# Designing a minibinder against an archaeal YhbY family protein

The target is a YhbY family RNA-binding protein from an Archaeoglobi archaeon.

Target sequence: MLRLCNTMNAIHSKPHVQIGKAGLSEGVIEEIKRQLEDRKVIKIRFMKSIAKKREVVDDLVREIAIRTGCEVEDIRGRTAVIRKVKKEV

Its site includes an N-terminal stretch, several strand residues, and nearby loop and helix residues rich in lysine and arginine. The 89-residue minibinder meets it with two helices and the loop between them.

Starting binder: NEEEEELSEKELLKFIKFFFNDVKEIVEELIEDPEEANYLTSKDMKKIKKDSEELIKMAEKYKNDKKMRKSIRRLRIILRTLLIIRRRQ

In silico complex, binder last:
Amino acid sequence: MLRLCNTMNAIHSKPHVQIGKAGLSEGVIEEIKRQLEDRKVIKIRFMKSIAKKREVVDDLVREIAIRTGCEVEDIRGRTAVIRKVKKEV
Amino acid sequence: NEEEEELSEKELLKFIKFFFNDVKEIVEELIEDPEEANYLTSKDMKKIKKDSEELIKMAEKYKNDKKMRKSIRRLRIILRTLLIIRRRQ
């Protein structure tokens, strides 16, 4: 059973960031970082123009994880849910 | 108990609405481009089925409510449509 949490809210929401033909520019990465800081968990949608195959979706999500330091919670279709990693003290 | 959190009827209707819209968009994309790359994996389909079953199970508490019954009927219809389209691919 899915737990009610920030991830469940993100899955069942409109995308917070949409990524199109421009791809993962520095501007897009900064927007993702900003949204993660504001919301902790966000939903990303990849437009068909940049991600026709699942392999491309997976590669884009992996690159986002590397460049933002996030955790990937869910990938389905052309969407991904990612969360901010808490800094350990 | 901490294993499950109760959703209010209003919250559940909202989750079902967004879930329905997500599946509807997938259906529309598959109808529009039947030759698409197979971006929707079998794991994605399992997640969609699992989430729908959980939402329907949660909705049992509100089965006497006409709004809830209509929302669940719409959800079942769009899910069946997705499964039929997916099988043809």

All structures and outcomes here come from computation rather than laboratory measurement. Each variant is made from, and compared with, the current lead, initially the starting binder.

## Leucine in place of Phe18, serine in place of Asp44

What comes of shrinking one side chain on each helix?

The variant ranks lower and has no reliable pose. Phe18 normally rests against target His12, Ser13 and Lys14, while Asp44 forms a salt bridge with target Arg54 and a hydrogen bond to the target's Gly77 backbone. Losing either the ring or the charge could be responsible.

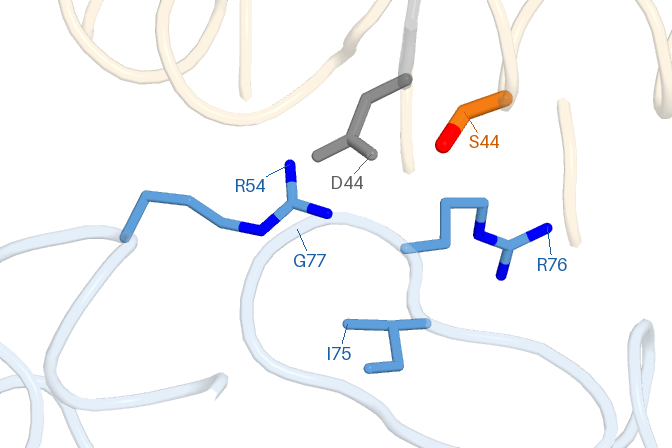
Serine (orange) in place of Asp44 (gray), with target Arg54, Ile75, Arg76 and Gly77 (blue). Throughout, dashed lines are the polar contacts of just the one model drawn; the description keeps to bonds found in a majority of the models.

## Aspartate in place of Thr41

How does an acid fare here in the connecting loop?

It ranks lower, and its placement is uncertain. Thr41 lies against target Arg54, so aspartate might seem a natural partner, but a nearby opposite charge does not guarantee a suitable geometry.

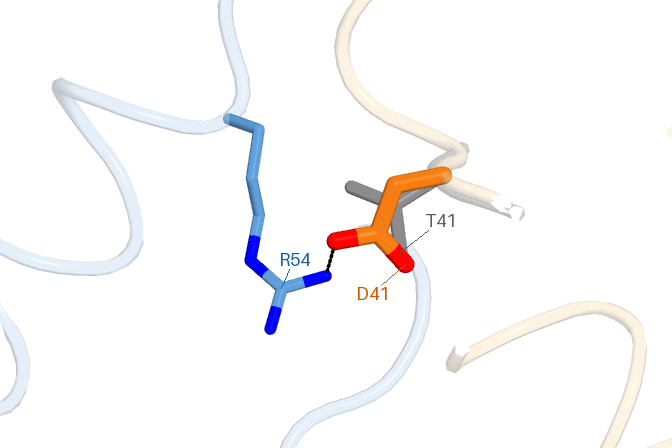
Aspartate in place of Thr41, beside target Arg54.

## Histidine in place of both Phe15 and Lys47

What happens with a new histidine on each helix?

The design ranks far lower, with no dependable pose. Phe15 covers target Leu4, Asn9 and His12, and Lys47 pairs with target Asp74 and hydrogen-bonds to the target's Ile75 backbone. Histidine, more polar than phenylalanine and usually uncharged, may fill neither role.

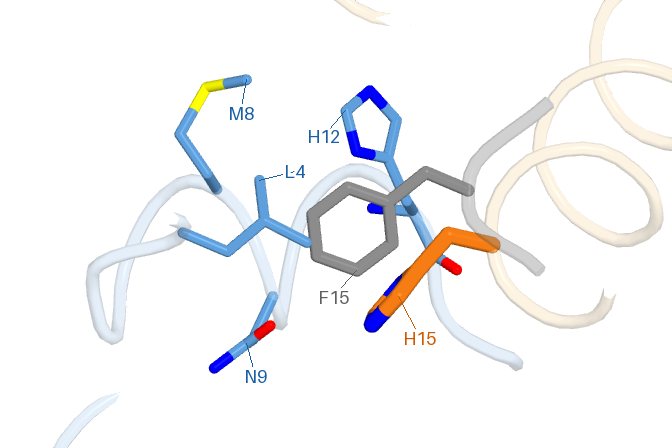
Histidine in place of Phe15, with target Leu4, Met8, Asn9 and His12.

## Aspartate in place of Asn38

Does turning a loop amide into an acid matter?

Yes: the variant ranks higher and becomes the current lead. Asn38 only grazes target Arg54, whereas Asp38 hydrogen-bonds to that residue's backbone and settles against target Lys53. With size almost unchanged, the negative charge probably suits this basic patch.

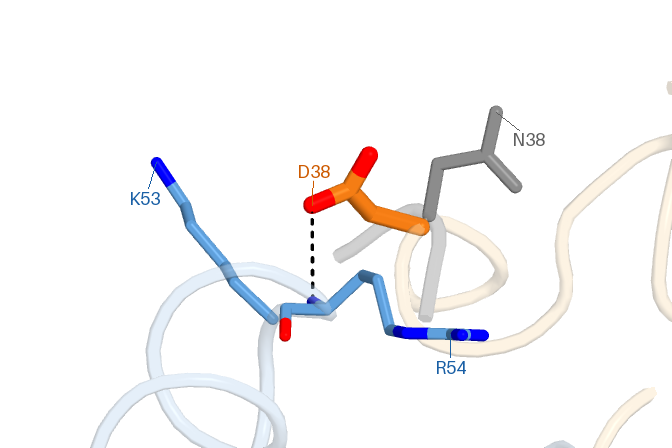
Aspartate in place of Asn38, with target Lys53 and Arg54.

## Methionine in place of Phe15, tyrosine in place of Phe18

How does the first helix respond to replacing two phenylalanines?

This pair ranks higher, and both mutations are kept. The flexible Met15 lies against target Met8 and His12, giving up target Leu4 and Asn9. Tyr18 preserves the ring's contacts with target His12, Ser13 and Lys14, and binder Asp51 gains a hydrogen bond to that histidine. Neither mutation can be credited alone.

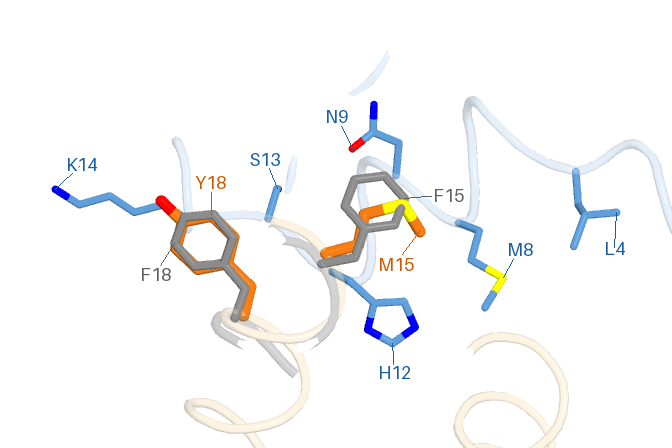
Methionine in place of Phe15 and tyrosine in place of Phe18, with target Met8, His12 and their neighbors.

## Tyrosine in place of Asp33, glutamine in place of Asp38

What follows when two loop acids become neutral?

The result ranks far lower. Asp33's salt bridge to target Lys48 dwindles to a glancing touch, and Gln38 only brushes target Lys53, where Asp38 sits closely. Less charge complementarity is a plausible cause.

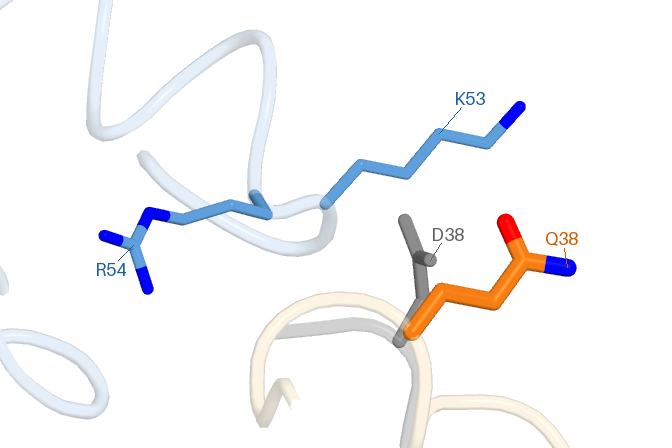
Glutamine in place of Asp38, near target Lys53 and Arg54.

## Tryptophan in place of Tyr39

What does a larger ring do in the loop?

The ranking is about level, so the current lead stays. Both rings lie on target Gly77 and Arg78, and the extra surface appears to add little.

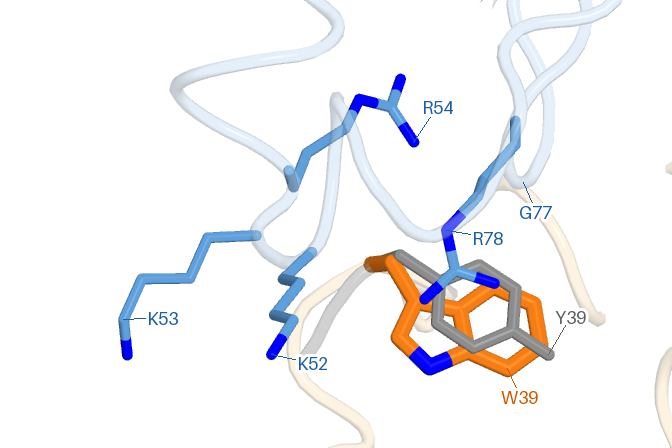
Tryptophan in place of Tyr39, with target Lys52, Lys53, Arg54, Gly77 and Arg78.

## Tyrosine in place of Leu7, tryptophan in place of Tyr39

And if that tryptophan comes with a mutation near the binder's N-terminus?

Together they rank higher, and both carry forward. Leu7 has no consistent partner, but Tyr7 reaches target Asn9, while Trp39 again covers target Gly77 and Arg78. Since tryptophan alone makes little difference, the gain probably depends on Tyr7.

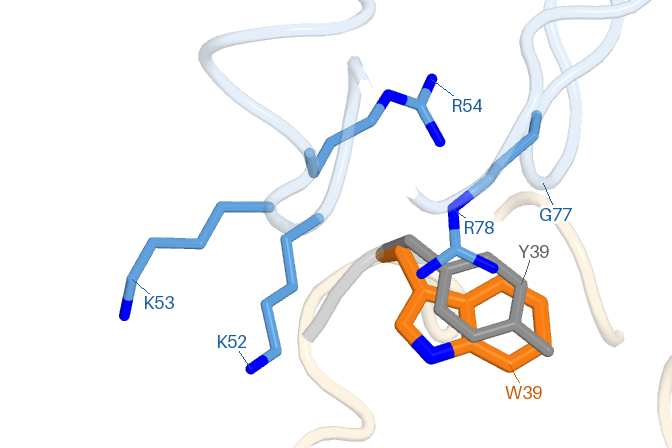
Tryptophan in place of Tyr39 in the double variant, near target Gly77 and Arg78.

## Lysine in place of Met58

How does a positive charge fare here on the second helix?

It ranks far lower. Lys58 actually touches target Met8 more than methionine does, but binder Asp38 and Thr41 lose contacts with target Arg54, and Asp51 loses its hydrogen bond to target His12. New salt bridges from binder Glu36 apparently do not compensate.

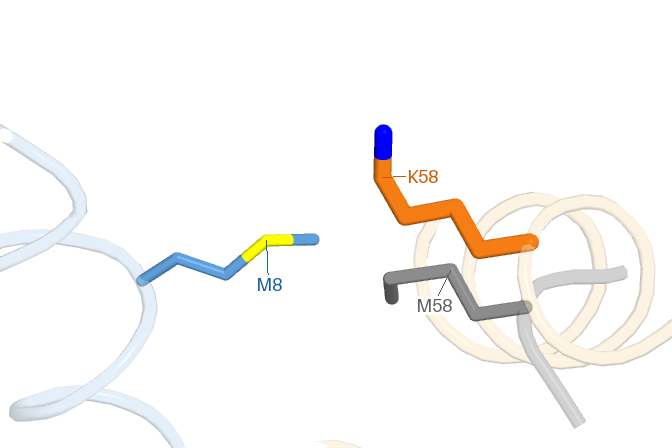
Lysine in place of Met58, beside target Met8.

## Aspartate in place of Ser42

What about an acid at the start of the second helix?

This variant ranks far lower. Neither side chain contacts the target consistently, yet Asp38's hydrogen bond to the target's Arg54 backbone disappears. The effect may be indirect, with the added charge disturbing an already acidic binder loop.

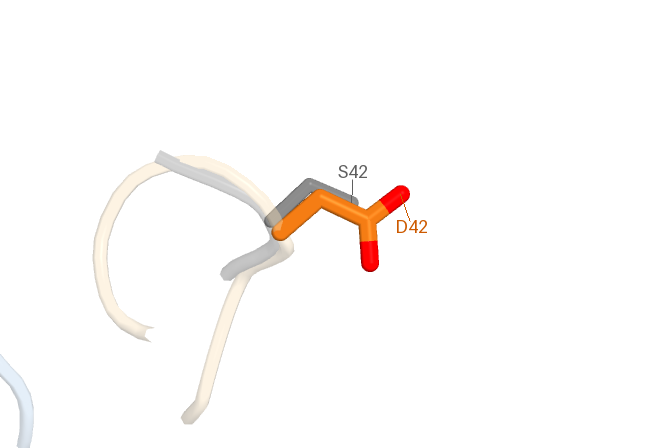
Aspartate in place of Ser42, with no target residue near enough to show.

## Asparagine in place of Phe19, arginine in place of Asp51

Where does trading a ring for an amide, alongside a charge reversal, leave the design?

It ranks far lower. Asn19 hydrogen-bonds to target His12, replacing the ring's packing. Arg51 finds target Asp74 and Ile11 but surrenders Asp51's salt bridge to target Arg76 and hydrogen bond to target His12. The new pairings seem a poor exchange, though the two effects are not separated.

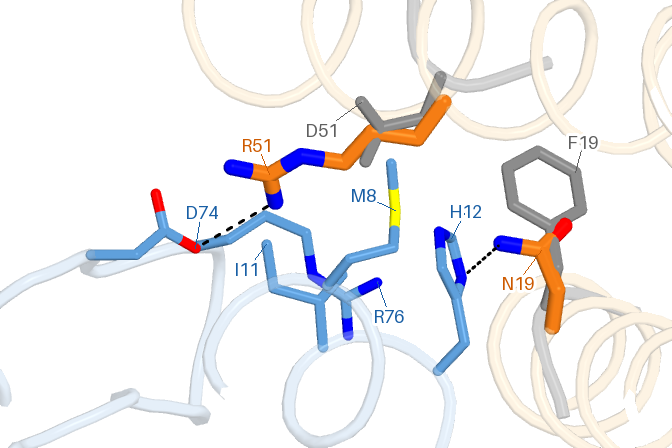
Arginine in place of Asp51 and asparagine in place of Phe19, with target Met8, Ile11, His12, Asp74 and Arg76.

## Phenylalanine in place of Asp33, lysine in place of Leu55

What if the loop gains a ring and the second helix a charge?

The pair ranks far lower and cannot be placed reliably. Phenylalanine cannot reproduce Asp33's salt bridge to target Lys48, and lysine puts a charge where Leu55 meets the nonpolar target Met8. Either could account for the drop.

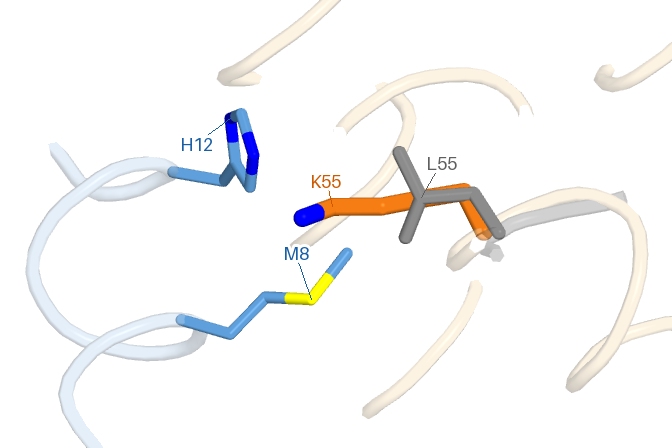
Lysine in place of Leu55, laid onto the earlier design's pose near target Met8 and His12.

## Arginine in place of Glu29, tyrosine in place of Lys47

How does replacing a charged residue on each helix turn out?

The design ranks far lower. Glu29 bridges to target Lys48 and Arg78, whereas Arg29 sits near target Arg45, which likely repels it. Tyr47 stays against target Arg76 but lacks lysine's bonds to target Asp74 and Ile75.

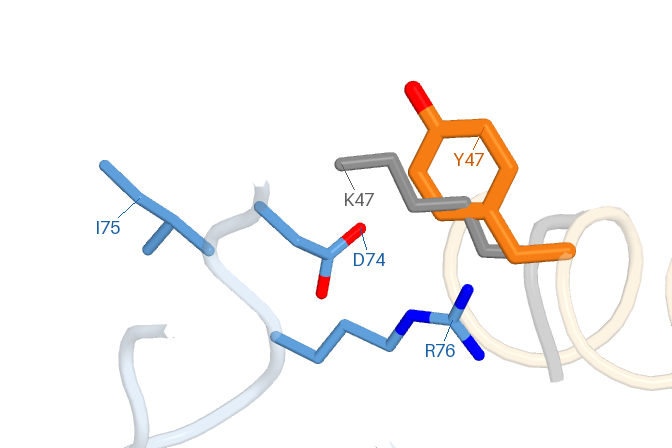
Tyrosine in place of Lys47, with target Asp74, Ile75 and Arg76.

## Threonine in place of Phe19, tyrosine in place of Trp39

What does a small polar residue on the first helix do, with the loop's original ring restored?

The variant ranks about the same and is not adopted. Thr19 keeps contact with target His12 and adds a hydrogen bond, while Tyr39 covers target Lys53, Gly77 and Arg78. Some other contacts lapse, including Asp38's bond to target Arg54, so losing that bond does not always lower the rank.

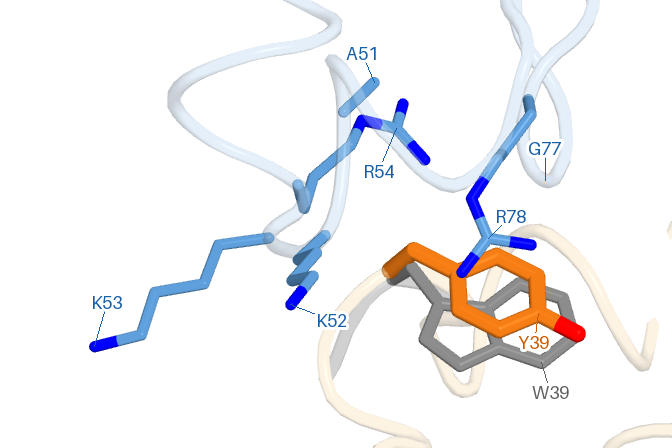
Tyrosine in place of Trp39, near target Lys53, Gly77 and Arg78.

## Glutamate in place of Asp44, valine in place of Ile48

Do two conservative mutations on the second helix make a difference?

They do: the variant ranks lower. Glu44 retains the salt bridge to target Arg54 but loses the contact with target Arg76 and the backbone bond to target Gly77. Val48 meets target Arg76 more closely than isoleucine does. The longer acid may fit less well, though it is not tested alone.

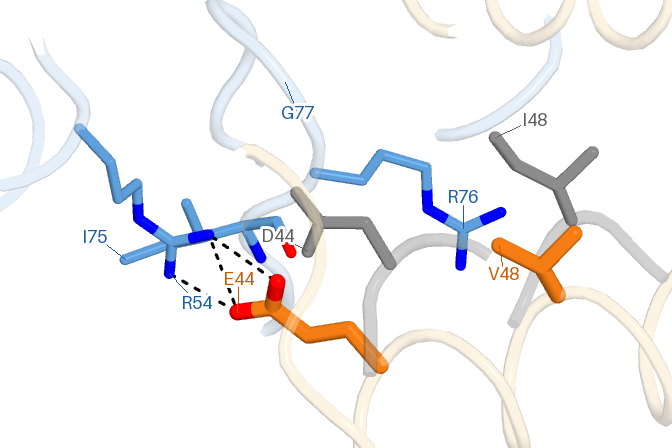
Glutamate in place of Asp44 and valine in place of Ile48, with target Arg54, Ile75, Arg76 and Gly77.

## Asparagine in place of Lys47, aspartate in place of Glu54

What is the effect of shortening two side chains on the second helix?

This combination ranks far lower. Asn47 merely skims target Asp74 and Arg76, without lysine's salt bridge or backbone bond. Either acid at binder position 54 hardly reaches target Met8, making the missing lysine the likelier cause.

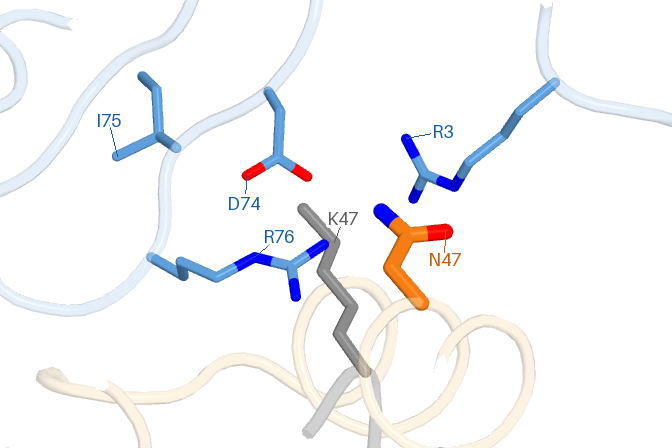
Asparagine in place of Lys47, with target Arg3, Asp74, Ile75 and Arg76.

## Tryptophan in place of Asp33

How does a large aromatic residue fare at this loop position?

It ranks far lower, with no trustworthy pose. The loss of Asp33's salt bridge to target Lys48, the added bulk, or both may be responsible, consistent with the earlier variants carrying rings here.

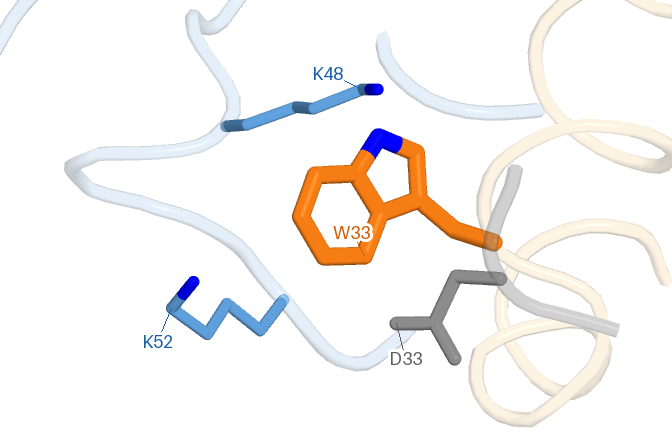
Tryptophan in place of Asp33, near target Lys48 and Lys52.

## Asparagine in place of Asp38

What happens when this loop position returns to its starting residue?

The reversal ranks far lower. Asn38 keeps neither the contact with target Lys53 nor the bond to the target's Arg54 backbone. Because the shapes are so alike, charge probably makes the difference.

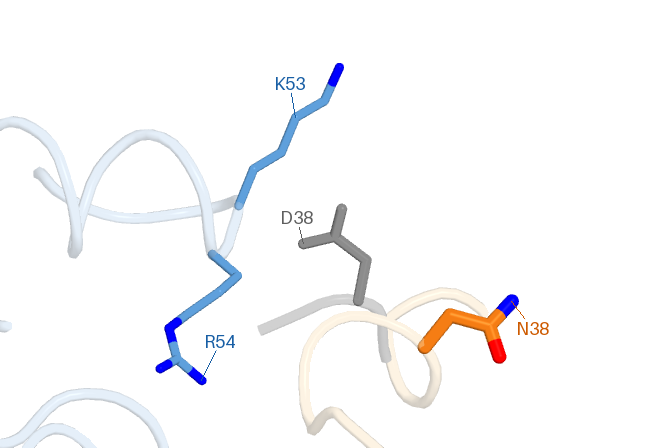
Asparagine in place of Asp38, with target Lys53 and Arg54.

## Glutamate in place of Asp38

How does the same charge behave on a longer side chain?

Glutamate also ranks far lower. It loses aspartate's hold on target Lys53 and Arg54, and binder Asp33 parts from target Lys48. Position 38 seems to need short reach as well as negative charge.

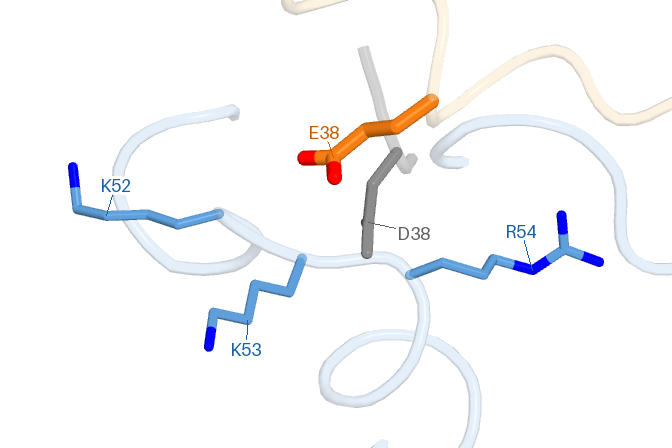
Glutamate in place of Asp38, with target Lys52, Lys53 and Arg54.

## The final design and what the target wants

The best design has tyrosine in place of Leu7, methionine in place of Phe15, tyrosine in place of Phe18, aspartate in place of Asn38 and tryptophan in place of Tyr39. It ranks far higher than the start, and its interface is predicted with confidence.

Final binder: NEEEEEYSEKELLKMIKYFFNDVKEIVEELIEDPEEADWLTSKDMKKIKKDSEELIKMAEKYKNDKKMRKSIRRLRIILRTLLIIRRRQ

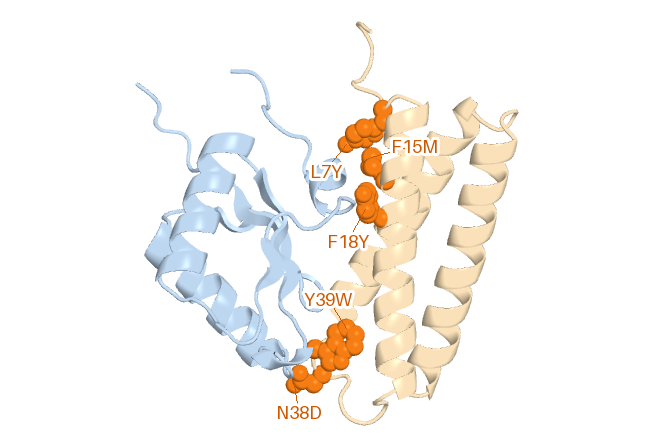
The final complex, with the target pale blue, the binder pale orange and the side chains changed from the start as orange spheres.

The predictions favor precisely placed acids facing the target's basic surface. The clearest case is aspartate at binder position 38, against target Lys53 and Arg54. They also favor keeping Asp33 for target Lys48 and, on evidence from paired mutations, Glu29 for target Lys48 and Arg78, Asp44 for target Arg54, and Asp51 for target Arg76. Binder Lys47 supplies the opposite charge for target Asp74, and every variant replacing it ranks far lower, always alongside another mutation. Binder Asp22 and Glu25 pair with target Lys43 and Arg45 but are untested.

Against the target's N-terminal stretch, the modelled interface favors uncharged packing from binder Tyr7, Met15, Tyr18 and Leu55. Binder position 19 appears to tolerate threonine as well as phenylalanine, and position 39 accepts tyrosine or tryptophan over target Gly77 and Arg78.

In the binder, the predictions argue against rings at 33, amides or a longer acid at 38, and lysine at 58. They also discourage adding acids indiscriminately: aspartate at 41 or 42 ranks lower even on so basic a target.